Fitting a minibinder to a diphosphokinase

The target is 2-amino-4-hydroxy-6-hydroxymethyldihydropteridine diphosphokinase from unclassified Armatimonadota.

Target sequence: MAGDHRRVRSPGGRASPDGAHPDPRRSDPLLTPVVIALGSNLGEREANLERGLQLLSEAVRWERVSTFLESAPMYETDQPTFLNAVAKGETAMGPIALFRMLKAVEQAVGRTPGPRYGPRVLDLDLIQYGVLELRSDVAEGLVVPHPHARERDFVMTPWREIDASVV

Starting binder sequence: MSERLKRAVKKLIKKWRKYKRELREEDPEEWYNDEAKVKEKLAKKLAKAVKKLAKEHGLSKEELKQLYEVLVHLVNALEDPDNSEIRVR

Co-folded model of the target and the binder:
Amino acid sequence: MAGDHRRVRSPGGRASPDGAHPDPRRSDPLLTPVVIALGSNLGEREANLERGLQLLSEAVRWERVSTFLESAPMYETDQPTFLNAVAKGETAMGPIALFRMLKAVEQAVGRTPGPRYGPRVLDLDLIQYGVLELRSDVAEGLVVPHPHARERDFVMTPWREIDASVV
Amino acid sequence: MSERLKRAVKKLIKKWRKYKRELREEDPEEWYNDEAKVKEKLAKKLAKAVKKLAKEHGLSKEELKQLYEVLVHLVNALEDPDNSEIRVR
């Protein structure tokens, strides 16, 4: 059944908002800075973005999240407007595992099976993973840094909001 | 990034691939069941390599810091198998 209790699926039923960190009896994980772009143009758009950020907090320790920017859809005037955001944080996940988690979170928030060009409740893009340049044949569609991010105002505007070093 | 740092990074990536293979072959149960321990062992091996590469290539203090940043990102990119091209920008 779509839209069930995926957030309840967290192991141990943790309700703590403390940004969950590794067991103190182990070495602190090495963390890689990441930048993730979010978009939604279907359903409860703000709730979709917030749910995506919440689910991803299992894997990413968020540092900053932009305000949500409303933007016109590219190329189609009769589609609903998007809400877009950019978030930066740190992760102990590798880039392939993180990319696959982004796809899993998209499904958890409400991407239903259907035509490949159908509407999207939540879009998540990995914009940057540390200093690595990566193109993966194993994780289809994973390219970092994202090749089109710098061409998109709905990415660059919120990214600059949360990171003064971004030109 | 300087040309000498680029050369050191290329060698570090080669060692990263080699050490991942070695760790998987030496203890497959640990590889698949204790990722934190595998990352710890990999980081130790790569840290030794960073020290050697810094000396070999005459890296500055700043370049050494950058090579350690690459080490961190490579340790986190443990996923196996990975046929993807990985470089540092």

All structures and binding outcomes here are computed, not measured.

What happens when the binder changes from E to D at position 79, in the loop after helix 4?

Prediction: The mutant ranks far higher and becomes the incumbent, the design to beat. Like E79, D79 rests against target G94 and I96 and hydrogen bonds to the backbone of A97, but it also bonds to the backbone of I96. The shorter side chain probably places its carboxylate better among these backbone groups, outweighing a lost backbone bond between binder N76 and target G94.

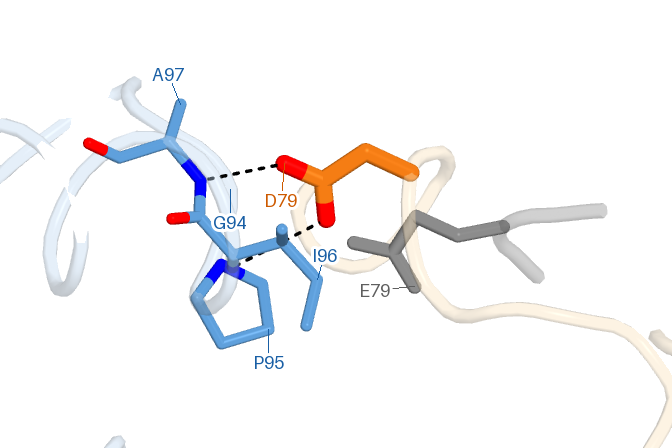
E to D at position 79, with the old side chain gray, the new one orange, and target G94, P95, I96 and A97 blue. The close-ups each come from a single predicted structure, whose polar contacts are dashed; the text follows the consensus of the predictions, so the two can differ.

How does R to M at position 87, in the binder's tail, fare?

Prediction: It is computed to be unfavorable, so R87 stays. Methionine keeps the backbone pairing with target E133 but cannot replace arginine's salt bridge to that residue, which likely explains the drop.

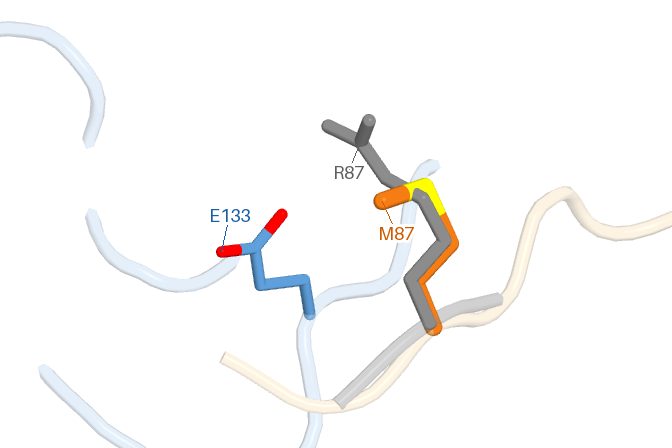
R to M at position 87, beside target E133.

What about V to F at position 72, L to V at position 74 and A to N at position 77, all in binder helix 4?

Prediction: This mutant ranks far lower and cannot be placed reliably on the target. The original residues lie against target L30, L132 and P95, respectively. Altering size or polarity may spoil these nonpolar contacts, but no single change can be blamed.

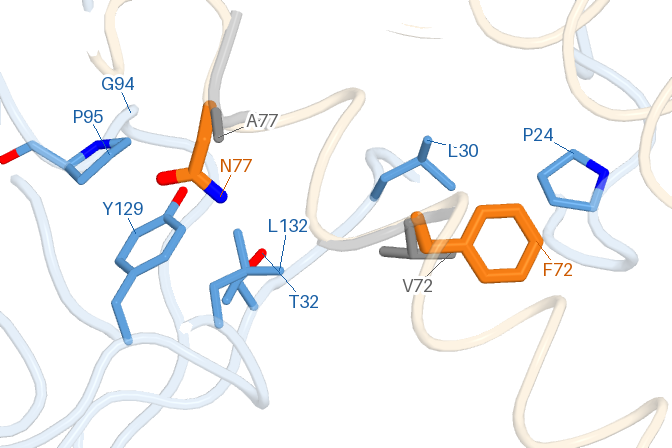
V to F at position 72 and A to N at position 77, overlaid on the incumbent's pose near target L30 and P95.

Suppose the binder takes Y to L at position 68 and N to A at position 76 in helix 4, plus I to K at position 86 in the tail?

Prediction: The set is predicted to be very damaging, leaving the binding mode uncertain. In the incumbent, N76 hydrogen bonds to target T32 and the L30 backbone, I86 touches target L134, and Y68 has no consistent contact. Alanine cannot make those side-chain bonds, and lysine brings charge to a greasy contact, so either could contribute.

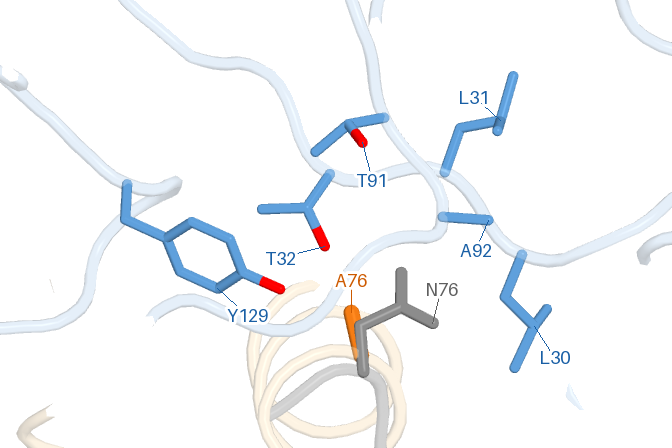
N to A at position 76, overlaid on the incumbent's pose near target L30, T32 and A92.

What comes of K to N at position 51 in helix 3, with H to W at position 73 and N to F at position 76 in helix 4?

Prediction: The mutant ranks far lower, and no dependable complex emerges. Binder K51 has no lasting target contact, but H73 nestles among target T32, P33 and G130 to L132, and N76 bonds to L30 and T32. Large aromatic rings may crowd this patch while removing polar bonds.

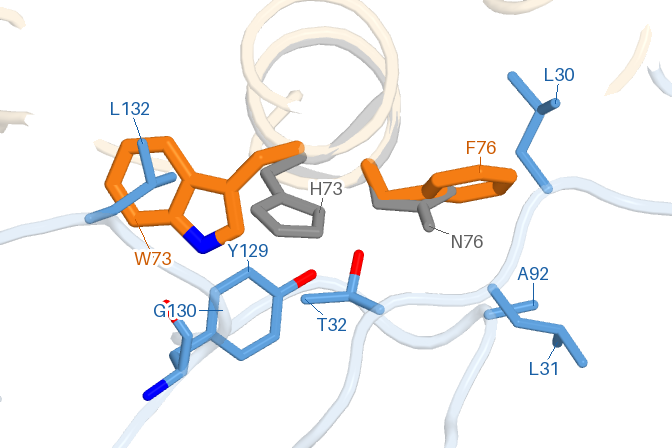
H to W at position 73 and N to F at position 76, overlaid on the incumbent's pose near target L30, T32 and L132.

And V to N at position 70, alone in helix 4?

Prediction: It is computed to be strongly unfavorable, with no trustworthy placement of the binder. V70 only grazes target V131, so contacts do not explain the result. Asparagine is polar and a poor helix former, and might disturb the binder's own fold.

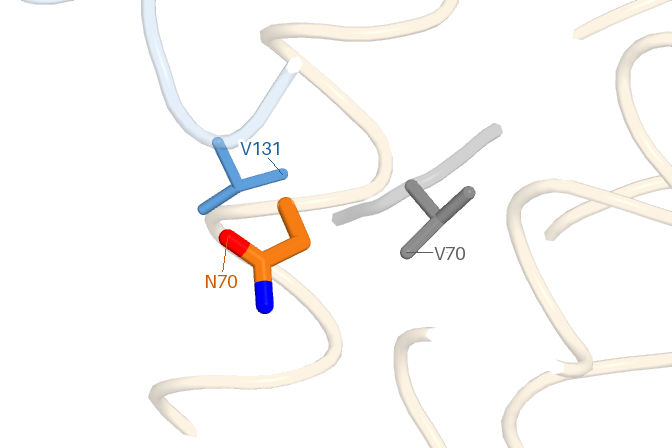
V to N at position 70, beside target V131.

What follows from W to F at position 31 in helix 2, H to N at position 73 in helix 4 and S to E at position 84 in the tail?

Prediction: The mutant ranks far higher, and all three changes join D79 in the incumbent. Where S84 skims target R135 and S136, E84 hydrogen bonds to S136 and the backbones of D137 and V138. Binder N73 touches less of the target than histidine but keeps the bond to the V131 backbone. Neither residue at binder position 31 makes steady contact, and binder E85 loses its backbone bond to target R135. A carboxylate gripping the target loop is a plausible source of the gain, though it is not tested alone.

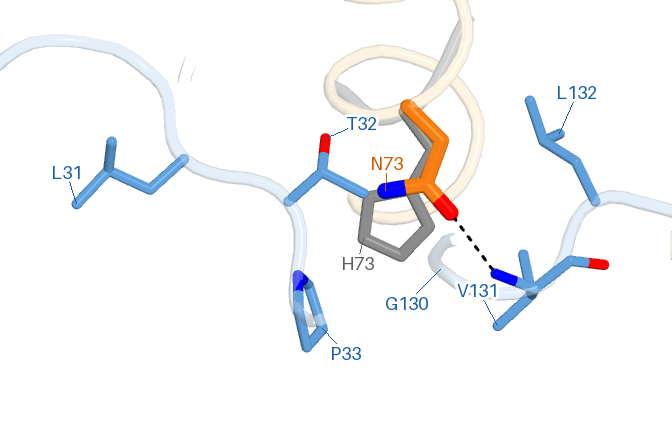
H to N at position 73, among target T32, P33, G130, V131 and L132.

How does the binder respond to D to V at position 80, in the loop after helix 4?

Prediction: The change is predicted to be advantageous and is carried forward. D80 only brushes target I96 and L134, whereas V80 settles against P95. A nonpolar side chain probably suits the proline ring, enough to offset binder I86 losing contact with target L134 and binder E84 approaching the like-charged target D137.

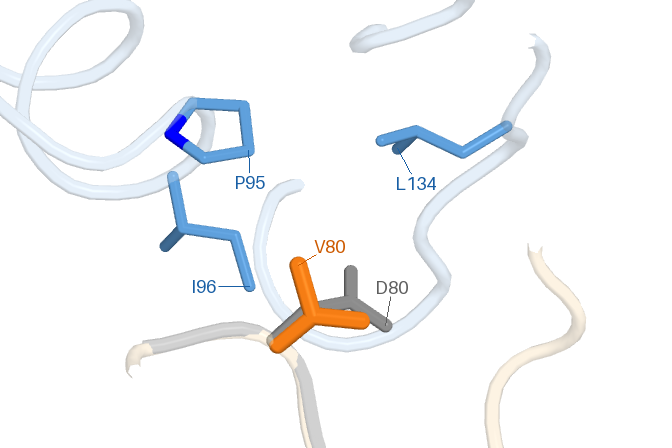
D to V at position 80, near target P95, I96 and L134.

What if N to Y at position 76 comes with two tail changes, E to I at position 84 and R to H at position 89?

Prediction: The combination ranks far lower. Binder Y76 still bonds to the target L30 backbone but no longer to T32. I84 touches target S136 with none of glutamate's hydrogen bonds. H89 gains a bond to target E133 but gives up arginine's bonds to Q128 and G130. Any of these losses could matter.

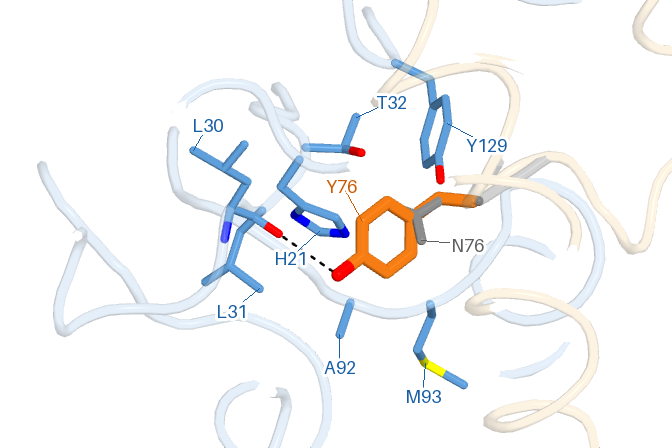
N to Y at position 76 near target L30, T32 and A92, with the incumbent overlaid on the mutant's pose.

How about N to T at position 76, with E to R at position 85 and R to A at position 89 in the tail?

Prediction: The mutant ranks about level, and the incumbent stays. Binder T76 keeps the hydrogen bond to target T32, loses the one to L30, and adds bonds to Y129 and the G94 backbone. Binder position 85 remains peripheral, and A89 retains only the backbone pairing with target V131. Either the R89 side chain is dispensable, or gains around T76 make up for it.

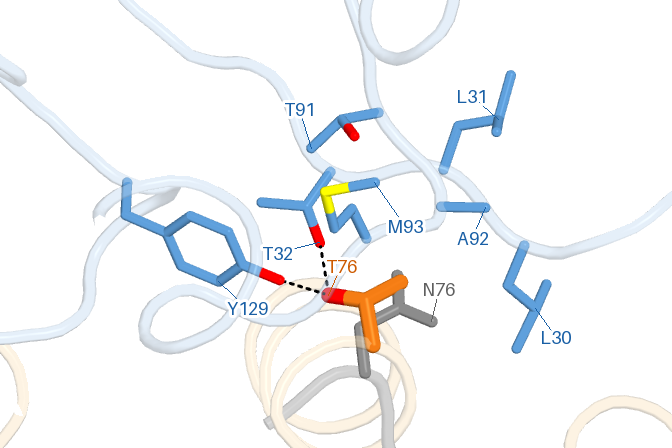
N to T at position 76, among target L30, T32, A92 and Y129.

What does E to Y at position 84 do on its own?

Prediction: It is predicted to be tolerated, with no clear gain, so E84 remains. Tyrosine trades glutamate's hydrogen bonds for packing against target I96, L134 to S136 and L142, plus a bond to the L142 backbone. Binder N83 and E85 also gain bonds to target D137 and R135, respectively. The two arrangements appear to be of similar value.

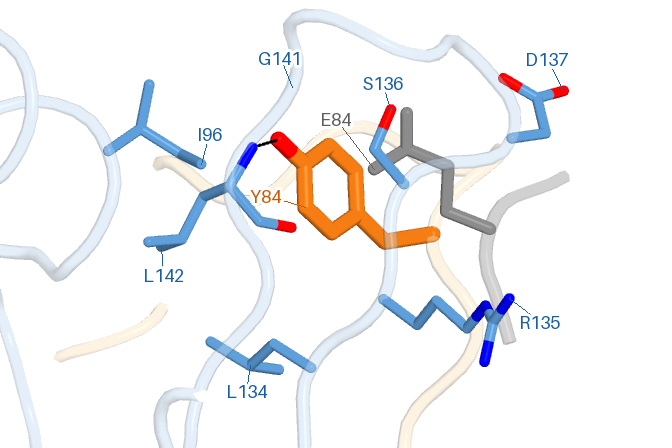
E to Y at position 84, near target I96, L134, S136 and L142.

What about N to H at position 73, restoring the starting residue in helix 4?

Prediction: The ranking is essentially unchanged, and N73 is kept. Histidine adds contact with target T32, P33, G130 and V131, while both residues touch L132 and bond to the V131 backbone. Those shared contacts may be what counts. This also suggests that the earlier gain involving N73 owes more to its companion changes.

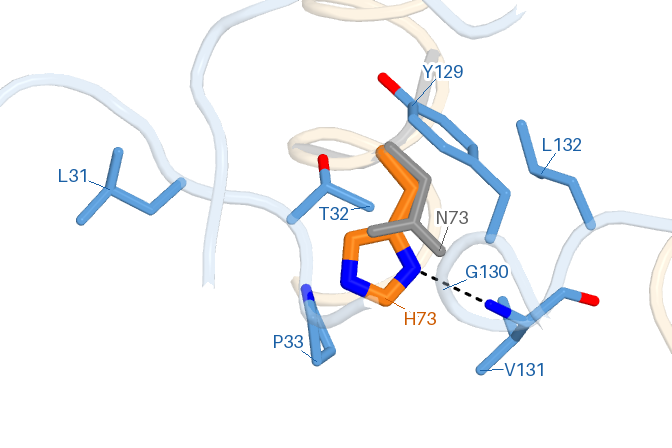
N to H at position 73, among target T32, P33, V131 and L132.

Where does V to E at position 88, near the binder's end, land?

Prediction: It is computed to be highly unfavorable. V88 sits against target V131, whereas glutamate hardly reaches V131 or E133, and binder R89 loses its packing against E133. The likely cost is giving up a hydrophobic contact while bringing negative charge near an acidic target residue.

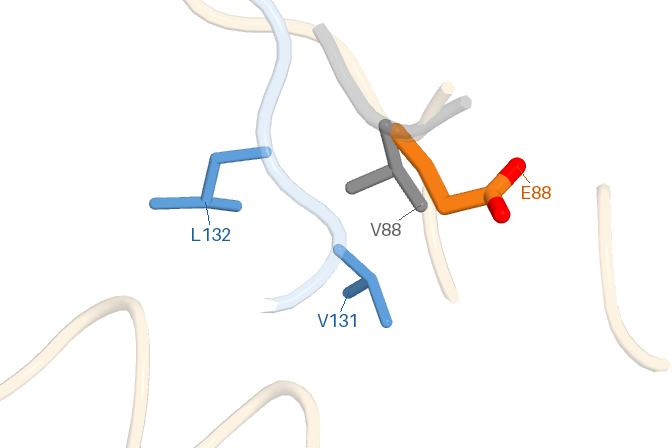
V to E at position 88, beside target V131 and L132.

What is the effect of A to G at position 43, in helix 3?

Prediction: The change is computed to be neutral and is not adopted. A43 makes only glancing contact with target L30, so there seems little to lose when glycine removes it.

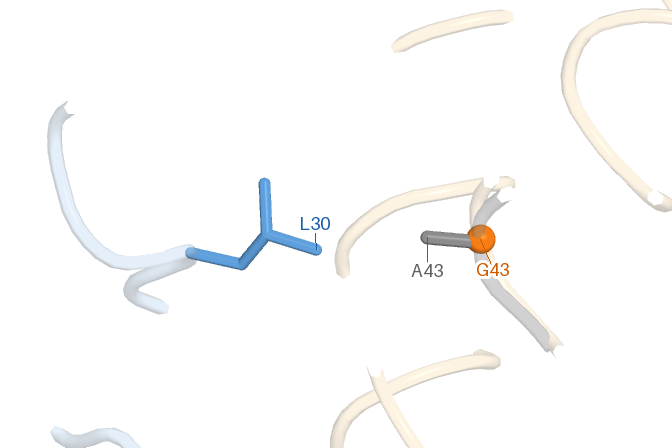
A to G at position 43, near target L30.

How do V to T at position 75 and N to E at position 76 in helix 4 fare alongside E to L at position 84 in the tail?

Prediction: Together they are predicted to be severely damaging. T75 loses valine's contact with target L30, and E76 touches L30 without asparagine's hydrogen bonds. L84 leans on target L134 and S136 but forfeits glutamate's bonds. Helix and tail both seem to suffer, in shares that cannot be separated.

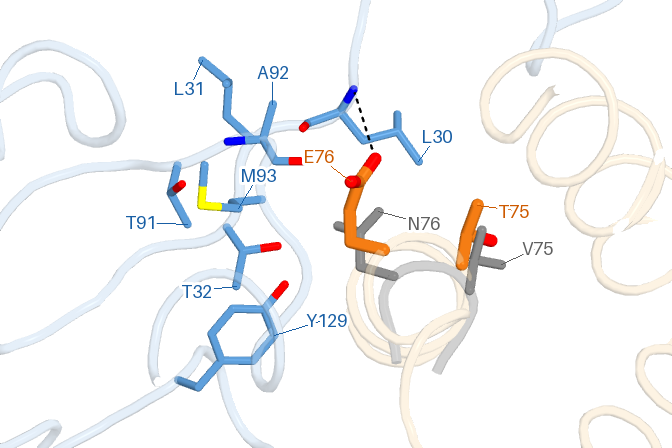
V to T at position 75 and N to E at position 76, near target L30, T32 and A92.

The best design ranks far higher than the start and has a confidently predicted interface. It carries W to F at position 31, H to N at position 73, E to D at position 79, D to V at position 80 and S to E at position 84.

Final binder sequence: MSERLKRAVKKLIKKWRKYKRELREEDPEEFYNDEAKVKEKLAKKLAKAVKKLAKEHGLSKEELKQLYEVLVNLVNALDVPDNEEIRVR

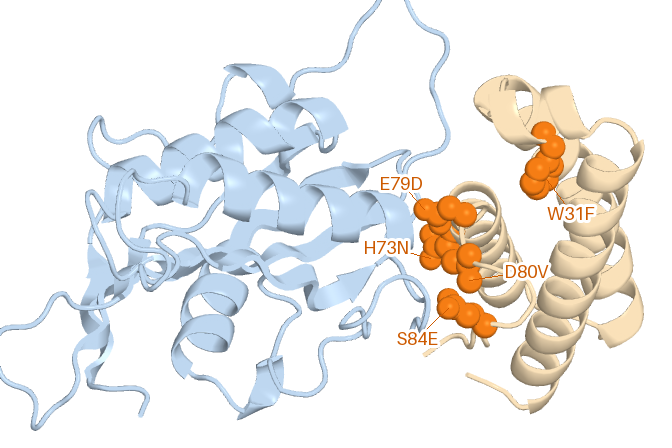
The final complex, with the target pale blue, the binder pale orange and side chains that differ from the start as orange spheres.

The predictions favor a binder that engages this target through helix 4 and the loop and tail beyond it. On the helix, compact nonpolar residues at 72, 75 and 77 meet target L30 and P95. Position 73 accepts N or H, bonding to the target V131 backbone. Position 76 appears to need a small polar side chain that bonds to target T32, as N and T do. Mutants with A, F, Y or E there rank far lower, though each carries other changes.

Beyond the helix, the predictions favor aspartate at 79 against the backbone of target I96 and A97, and valine at 80 against P95. Position 84 suits E or Y, which both pack and hydrogen bond, whereas I and L appear only in combinations that rank far lower. The tail pairs its backbone with target E133 and V131 through positions 87 and 89, with nonpolar I86 and V88 covering target L132 and V131. Arginine is preferred to methionine at 87, although its salt bridge is absent from the final model. The clearest single changes to avoid are glutamate at 88 and asparagine at 70, even though position 70 scarcely meets the target.